# Designing a nanobody against a Vibrio diacylglycerol kinase family protein

Target, a diacylglycerol kinase family protein from Vibrio: MKKIRAILNGKKAGNPELRDAIMKMRDRGVDVQVRVTWESQDMPRLVKEAVTDGIERIVVAGGDGTVNEAASALIHIDHESRPELAIIPLGTANDFATAN

Starting nanobody, numbered sequentially along the chain: QVQLVESGGGVVQPGRSLRLSCAASGSIDNILVLGWYRQAPGKQRELVASIFVPLGAKNYADSVKGRFTISRDNSKNTMYLQMNSLKPEDTAVYYCYAWGPRRLGNIYIASDDYWGQGTQVTVSS

The predicted pose of the binder on its target:
Amino acid sequence: MKKIRAILNGKKAGNPELRDAIMKMRDRGVDVQVRVTWESQDMPRLVKEAVTDGIERIVVAGGDGTVNEAASALIHIDHESRPELAIIPLGTANDFATAN
Amino acid sequence: QVQLVESGGGVVQPGRSLRLSCAASGSIDNILVLGWYRQAPGKQRELVASIFVPLGAKNYADSVKGRFTISRDNSKNTMYLQMNSLKPEDTAVYYCYAWGPRRLGNIYIASDDYWGQGTQVTVSS
């Protein structure tokens, strides 16, 4: 199974739907870890950390602004080393847990 | 499956302009990033310009800012790179590039890189 890192905005980190989805994945034995952004430049830093840690899929939940931050950080990573980017629209966290 | 076809490369004198085109076809819904890379002989492939498709946000390498313009015609699924004030240092093979998309149910995964075959741009006297 892929190593998964969810990088969540601080407002989303308290979202019970997302938390429940992550717990379901962990109950199924999926290696999913969570990180939270608080301030500017956290997304580039956390993306670099995920690459260094051998994470295969980064998961973000949010609108186009959050996705733009993650994609902008990832496009600078060499394509051979770049994790996949999974994007969860709000209200679809159950689909994410099932797909992973 | 995304297919990318570049055109517009050639040999030009310093200070002149070229416009590269990239036609995208296939499963092009939900492409996340479109862009141009280039590779000069003996150098690593580098990002020249990109568009984050959902917002239209553009990014440029420092070496081309103010000289190159990336643009997109949404109705034709075609991307362009207008290259003005060309310098010998711009000599390279230019590649059209797309990143994304694969959908799994209601989630969107940008996991695939797509590359064109490349078009040669040579700037010389």

All structures and binding effects here were computed rather than measured, and may be mistaken.

## CDR2 and CDR3 at the target's helix and strands

In round 1, the nanobody mutation Ala57Leu was predicted to leave binding about the same. Alanine at this CDR2 position only grazed the target's Asn68, and the larger leucine did no more. The starting design remained the baseline.

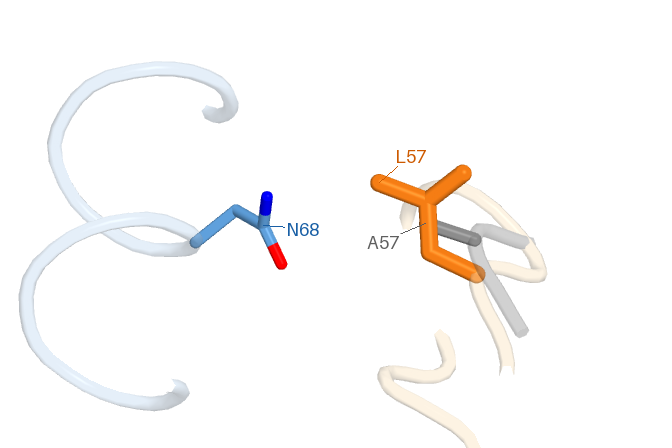
Ala57Leu beside the target's Asn68, with the old side chain gray, the new one orange and target residues blue. These views use one predicted model apiece and draw its polar contacts as dashes; the text counts only contacts that most of the models share.

Round 2's Trp99Asp was predicted to impair binding severely. This CDR3 tryptophan had rested against the target's Ala71, Leu74, Arg82 and Leu85, bridging helix and strand, and the variant had no reliable pose. A small, charged carboxylate was probably a poor substitute for a broad ring on this largely nonpolar patch.

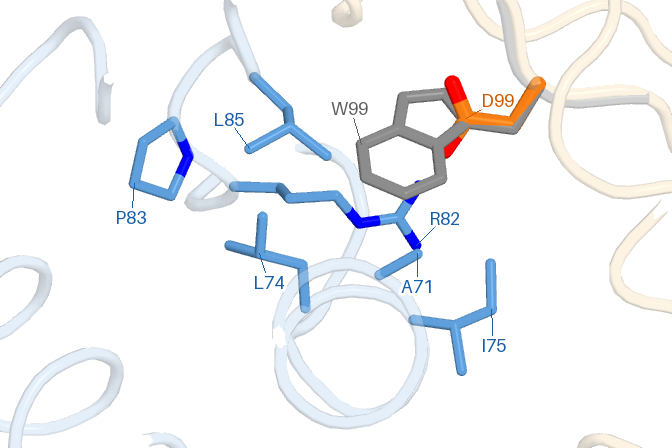
Trp99Asp laid onto the earlier pose, near target Ala71, Leu74, Arg82 and Leu85.

Ile109Leu, in round 3, made little predicted difference and was not kept. The CDR3 side chain still touched the target's Ala86 but traded Glu84 for Arg57, while the nanobody's Arg102 lost its salt bridge to Glu84. That bridge was apparently not essential.

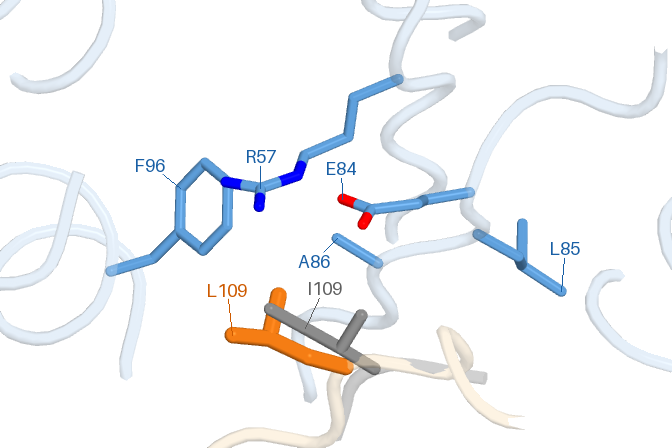
Ile109Leu with target Arg57, Glu84 and Ala86.

## Around Val67 and Leu85

Round 4 tried Leu32Tyr in CDR1, which was predicted to impair binding. Leucine had made a hydrophobic contact with the target's Val67, and the tyrosine variant could not be placed with confidence. The ring may have been too bulky or its hydroxyl too polar.

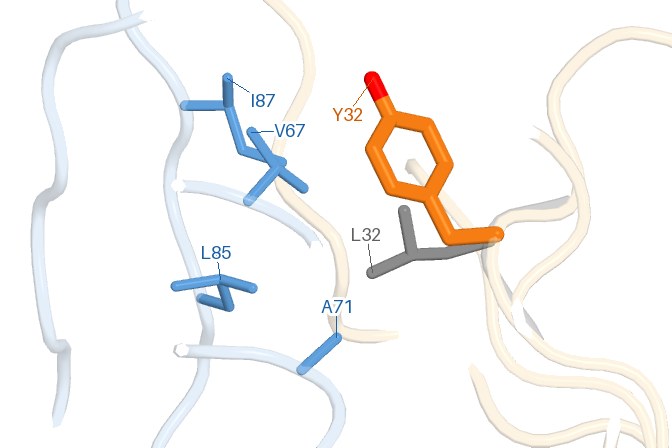
Leu32Tyr near target Val67 and Ala71.

Predicted binding also weakened with Ala110Ser in round 5. This CDR3 alanine had hydrogen-bonded to the target's Leu85, backbone to backbone, and the variant's pose was uncertain. Serine can make the same bond, so the contacts left the loss unexplained, though a hydroxyl may be unwelcome beside leucine.

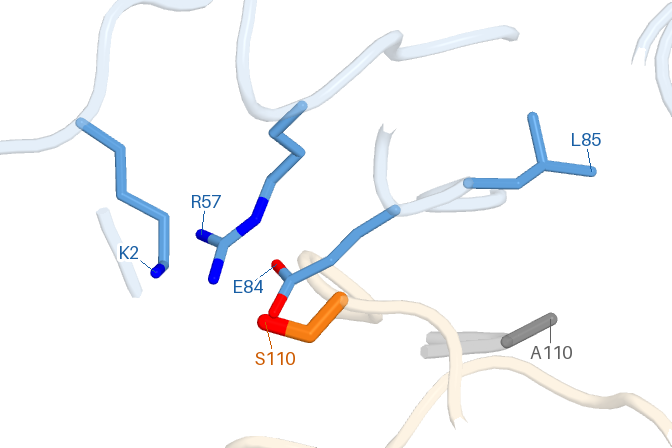
Ala110Ser laid onto the earlier pose, near target Glu84 and Leu85.

Phe52Gln, in round 6, was predicted to impair binding. The CDR2 phenylalanine had covered Val67, Asn68 and Ala71 on the target's helix. Glutamine gave no dependable pose, perhaps because a flexible amide could not replace that nonpolar surface.

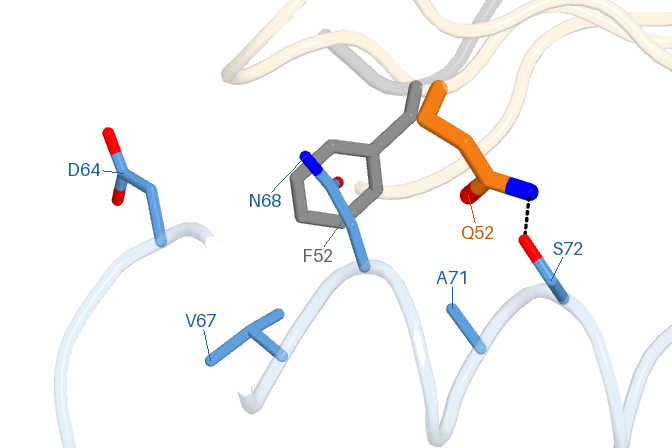
Phe52Gln facing target Val67, Asn68 and Ala71.

Round 7's Leu32Val was likewise predicted to weaken binding. The model no longer settled on a pose, and valine may have been too short to reach the target's Val67. With both a larger and a smaller residue faring worse, leucine's shape seemed to matter.

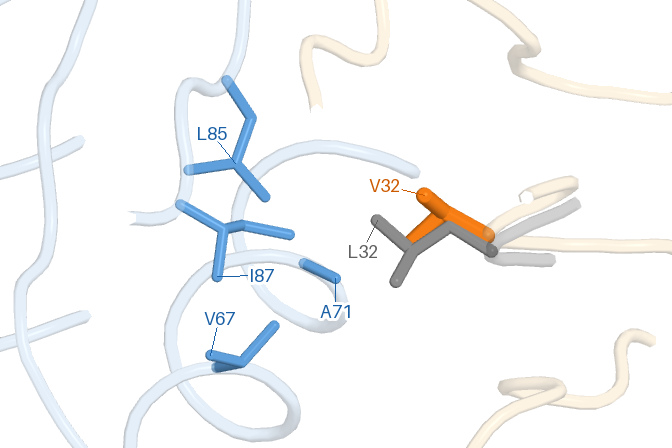
Leu32Val near target Val67 and Ala71.

Round 8 combined Leu32Gly + Phe52Met + Tyr97Arg, which was predicted to impair binding greatly. The first two altered residues lying against the target's Val67. The third replaced a CDR3 tyrosine that touched the target's Ile75 and hydrogen-bonded to Arg82, potentially setting two positive charges together. No credible pose emerged, and the blame could not be divided.

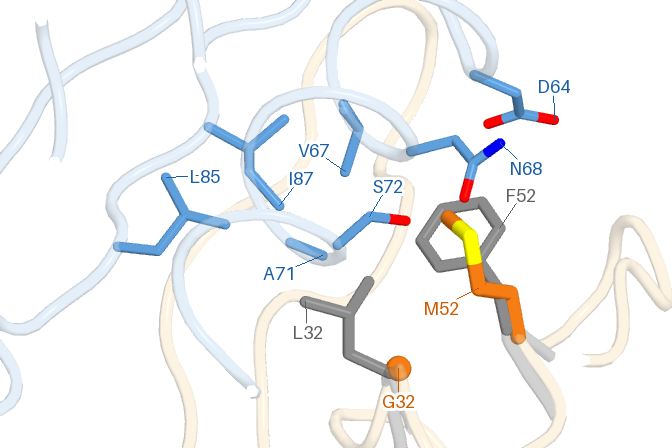
Phe52Met and Leu32Gly laid onto the earlier pose, near target Val67, Asn68 and Ala71.

## CDR3 beside Glu84 and Ile75

Ser111Asn, in round 9, left predicted binding essentially unchanged. Asparagine lay against the target's Glu84 as serine had. The nanobody's Ala110 gained packing against target Leu85, while its framework Trp115 lost touch with target His79.

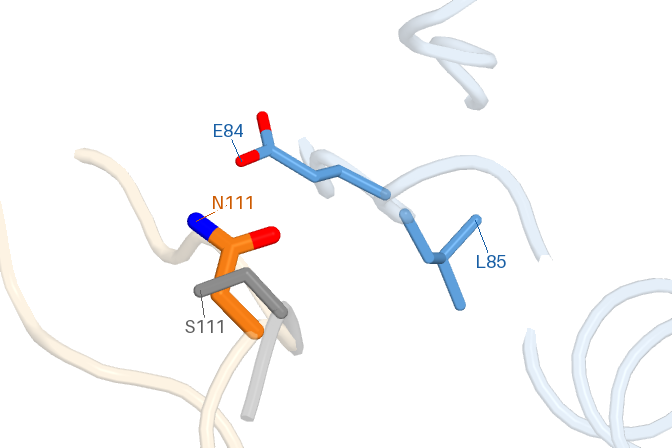
Ser111Asn beside target Glu84 and Leu85.

Round 10's Ser111Gly was also predicted to be neutral. Glycine hardly reached the target's Glu84, suggesting that the side chain here contributed little. The starting design was still the baseline.

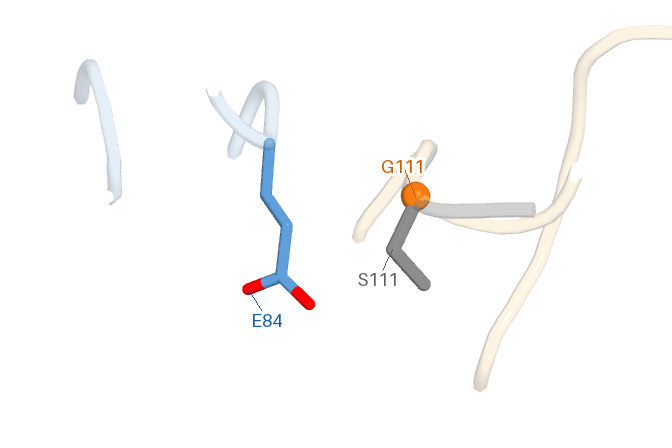
Ser111Gly beside target Glu84.

In round 11, Tyr97Trp was predicted to improve binding and became the baseline. Tryptophan kept the contact with the target's Ile75 but gave up tyrosine's hydrogen bond to Arg82. The larger nonpolar surface plausibly outweighed that bond.

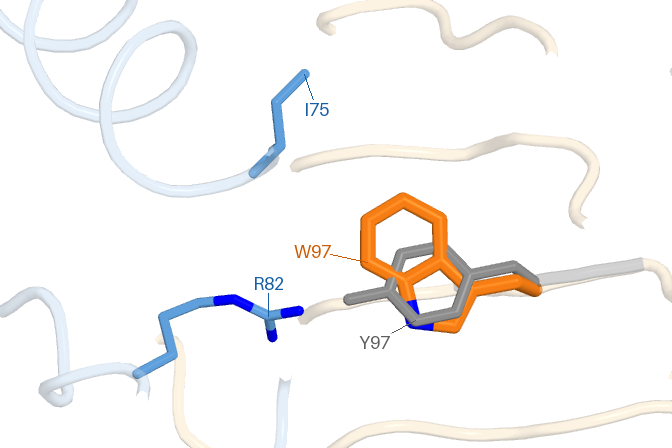
Tyr97Trp with target Ile75 and Arg82.

## From the helix to the His79 loop

Phe52Asn + Trp99Asp + Ala110Tyr, in round 12, was predicted to impair binding severely. Two aromatic residues facing the target's helix became small and polar, and a bulky ring arrived at the backbone pairing with its Leu85. The variant had no trustworthy pose. Given round 2, Trp99Asp might have been enough by itself.

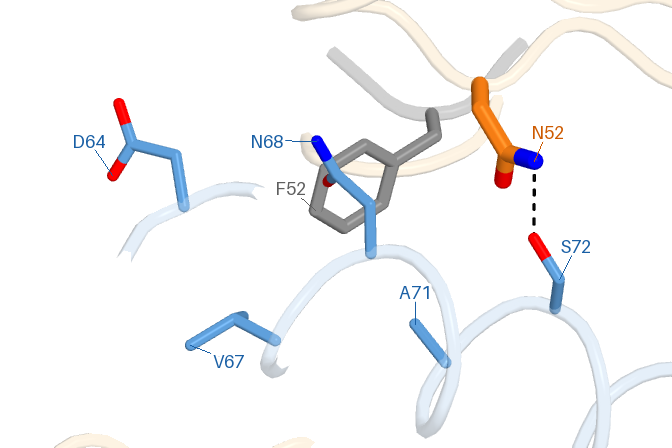
Phe52Asn near target Val67, Asn68 and Ala71.

Round 13's Asn106Lys + Ala110Leu + Asp113Gln, all in CDR3, had little net effect on predicted binding and was set aside. Position 106 exchanged a hydrogen bond to target Asp95 for contact with Thr92. Leu110 kept the backbone bond to target Leu85 and also packed against it, so a larger residue could fit there. Gln113 replaced a salt bridge to target Arg82 with a hydrogen bond to the His79 backbone. Meanwhile, the nanobody's Leu32 lost target Val67, and its Val33 and Trp99 lost Ile75.

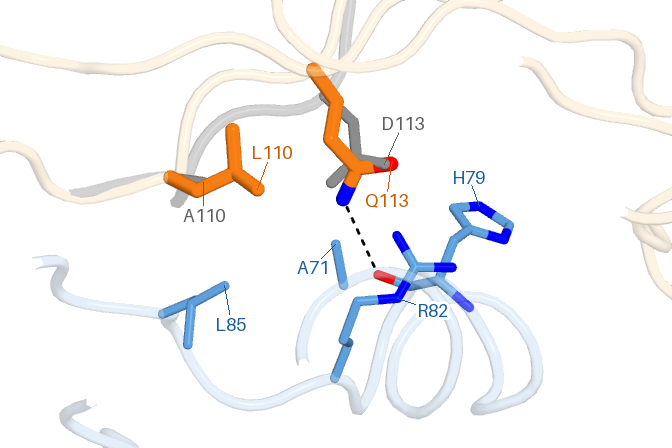
Ala110Leu and Asp113Gln with target His79, Arg82 and Leu85.

Asp113Gln alone, in round 14, was predicted to improve binding and joined the baseline. In place of the salt bridge, the longer, neutral amide hydrogen-bonded to both the target's Arg82 and its His79 backbone. The nanobody's Tyr37 and Arg45 reached His79, and its Asn59 reached Ile75 as Trp97 left that residue. A better fit to the loop probably repaid the lost charge pair, and round 13's other two mutations had apparently offset this gain between them.

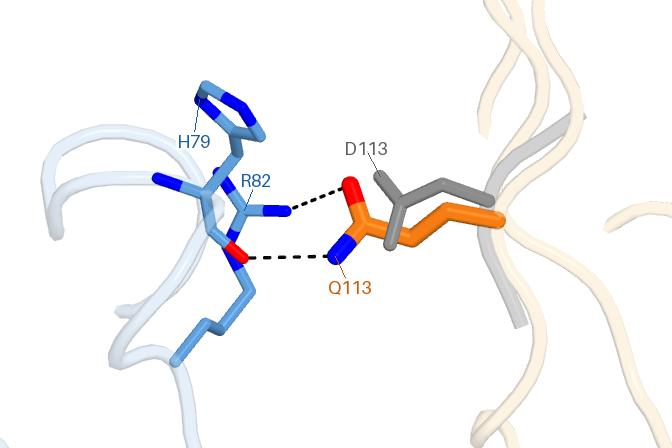
Asp113Gln with target His79 and Arg82.

## CDR2 at Asn68, and the CDR3 loop

Round 15 introduced Phe52Val + Gly56Tyr + Ala57Thr, which was predicted to improve binding and was carried forward. Val52 stayed on the target's Asn68 but swapped Val67 and Ala71 for Ser72. Thr57 hydrogen-bonded to Asn68, as did the backbone of the nanobody's Leu55, while Tyr56 only brushed it. The nanobody's Leu32 shifted from target Val67 to Ala71, and its Trp97 met Arg82. Satisfying the Asn68 amide may have helped, but no single mutation could be credited.

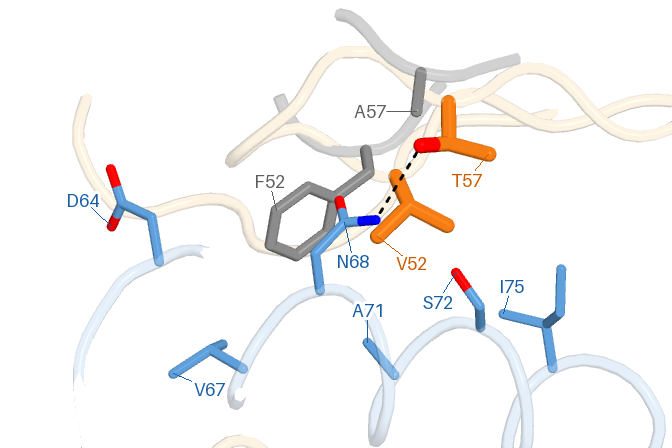
Phe52Val and Ala57Thr with target Val67, Asn68, Ala71 and Ser72.

Gln113Tyr, in round 16, was predicted to impair binding, so glutamine stayed. Tyrosine packed against the target's His79 and Arg82 and hydrogen-bonded to the latter, but lost glutamine's bond to the His79 backbone. Three framework contacts also disappeared: Tyr37 with target Arg82, Arg45 with His79 and Leu47 with Ile75. The ring may have won its contacts by displacing its neighbors.

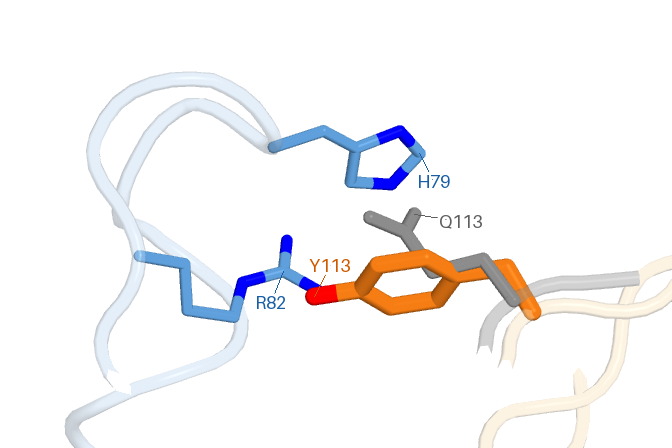
Gln113Tyr with target His79 and Arg82.

In round 17, Pro101Lys was predicted to improve binding and was kept. Neither residue at this CDR3 position touched the target consistently, although the nanobody's Ile107 gained contact with target Ile88. Removing proline's backbone constraint may have let the loop settle, but the contacts offered no direct explanation.

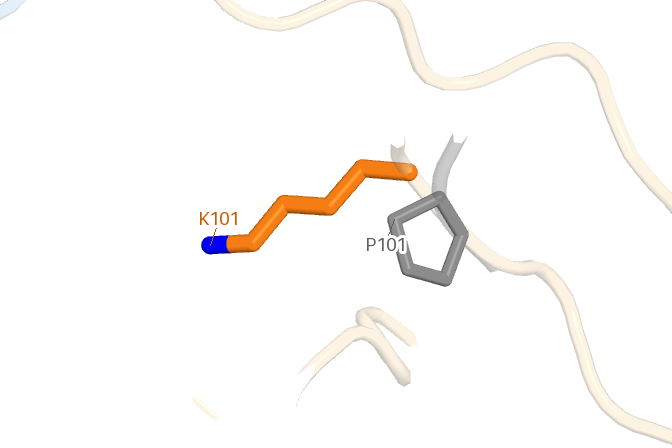
Pro101Lys, with no target residue close enough to be drawn.

## The complex and the target's preferences

The best design carried Phe52Val + Gly56Tyr + Ala57Thr + Tyr97Trp + Pro101Lys + Asp113Gln. It had a confidently modelled interface and was predicted to bind far better than the start.

Its sequence: QVQLVESGGGVVQPGRSLRLSCAASGSIDNILVLGWYRQAPGKQRELVASIVVPLYTKNYADSVKGRFTISRDNSKNTMYLQMNSLKPEDTAVYYCWAWGKRRLGNIYIASDQYWGQGTQVTVSS

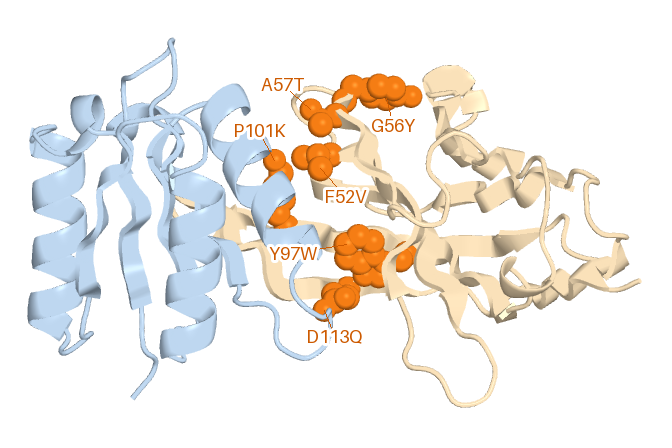
The final complex, with the target pale blue, the nanobody pale orange and side chains that differ from the start as orange spheres.

The predictions favored a hydrophobic center, with the nanobody's Trp99 over target Ala71, Leu74, Arg82 and Leu85, Trp97 beside it and leucine at 32 against the helix. Alongside, the backbones of nanobody residues 108 and 110 paired with target Ile87 and Leu85. Position 109 accepted isoleucine or leucine, and 111 tolerated serine, asparagine or glycine.

At the edges, they favored neutral hydrogen-bonding side chains: glutamine at 113 for the target's His79 backbone, and threonine at 57 for its Asn68, though the latter was tested only together with Val52 and Tyr56. Lysine was preferred to proline at 101 despite making no steady contact.

The predictions argued against aspartate at 99, glutamine at 52, serine at 110, tyrosine or valine at 32, and tyrosine at 113. Salt bridges appeared dispensable, whereas nonpolar packing and a close fit to the target's backbone seemed to carry the interface.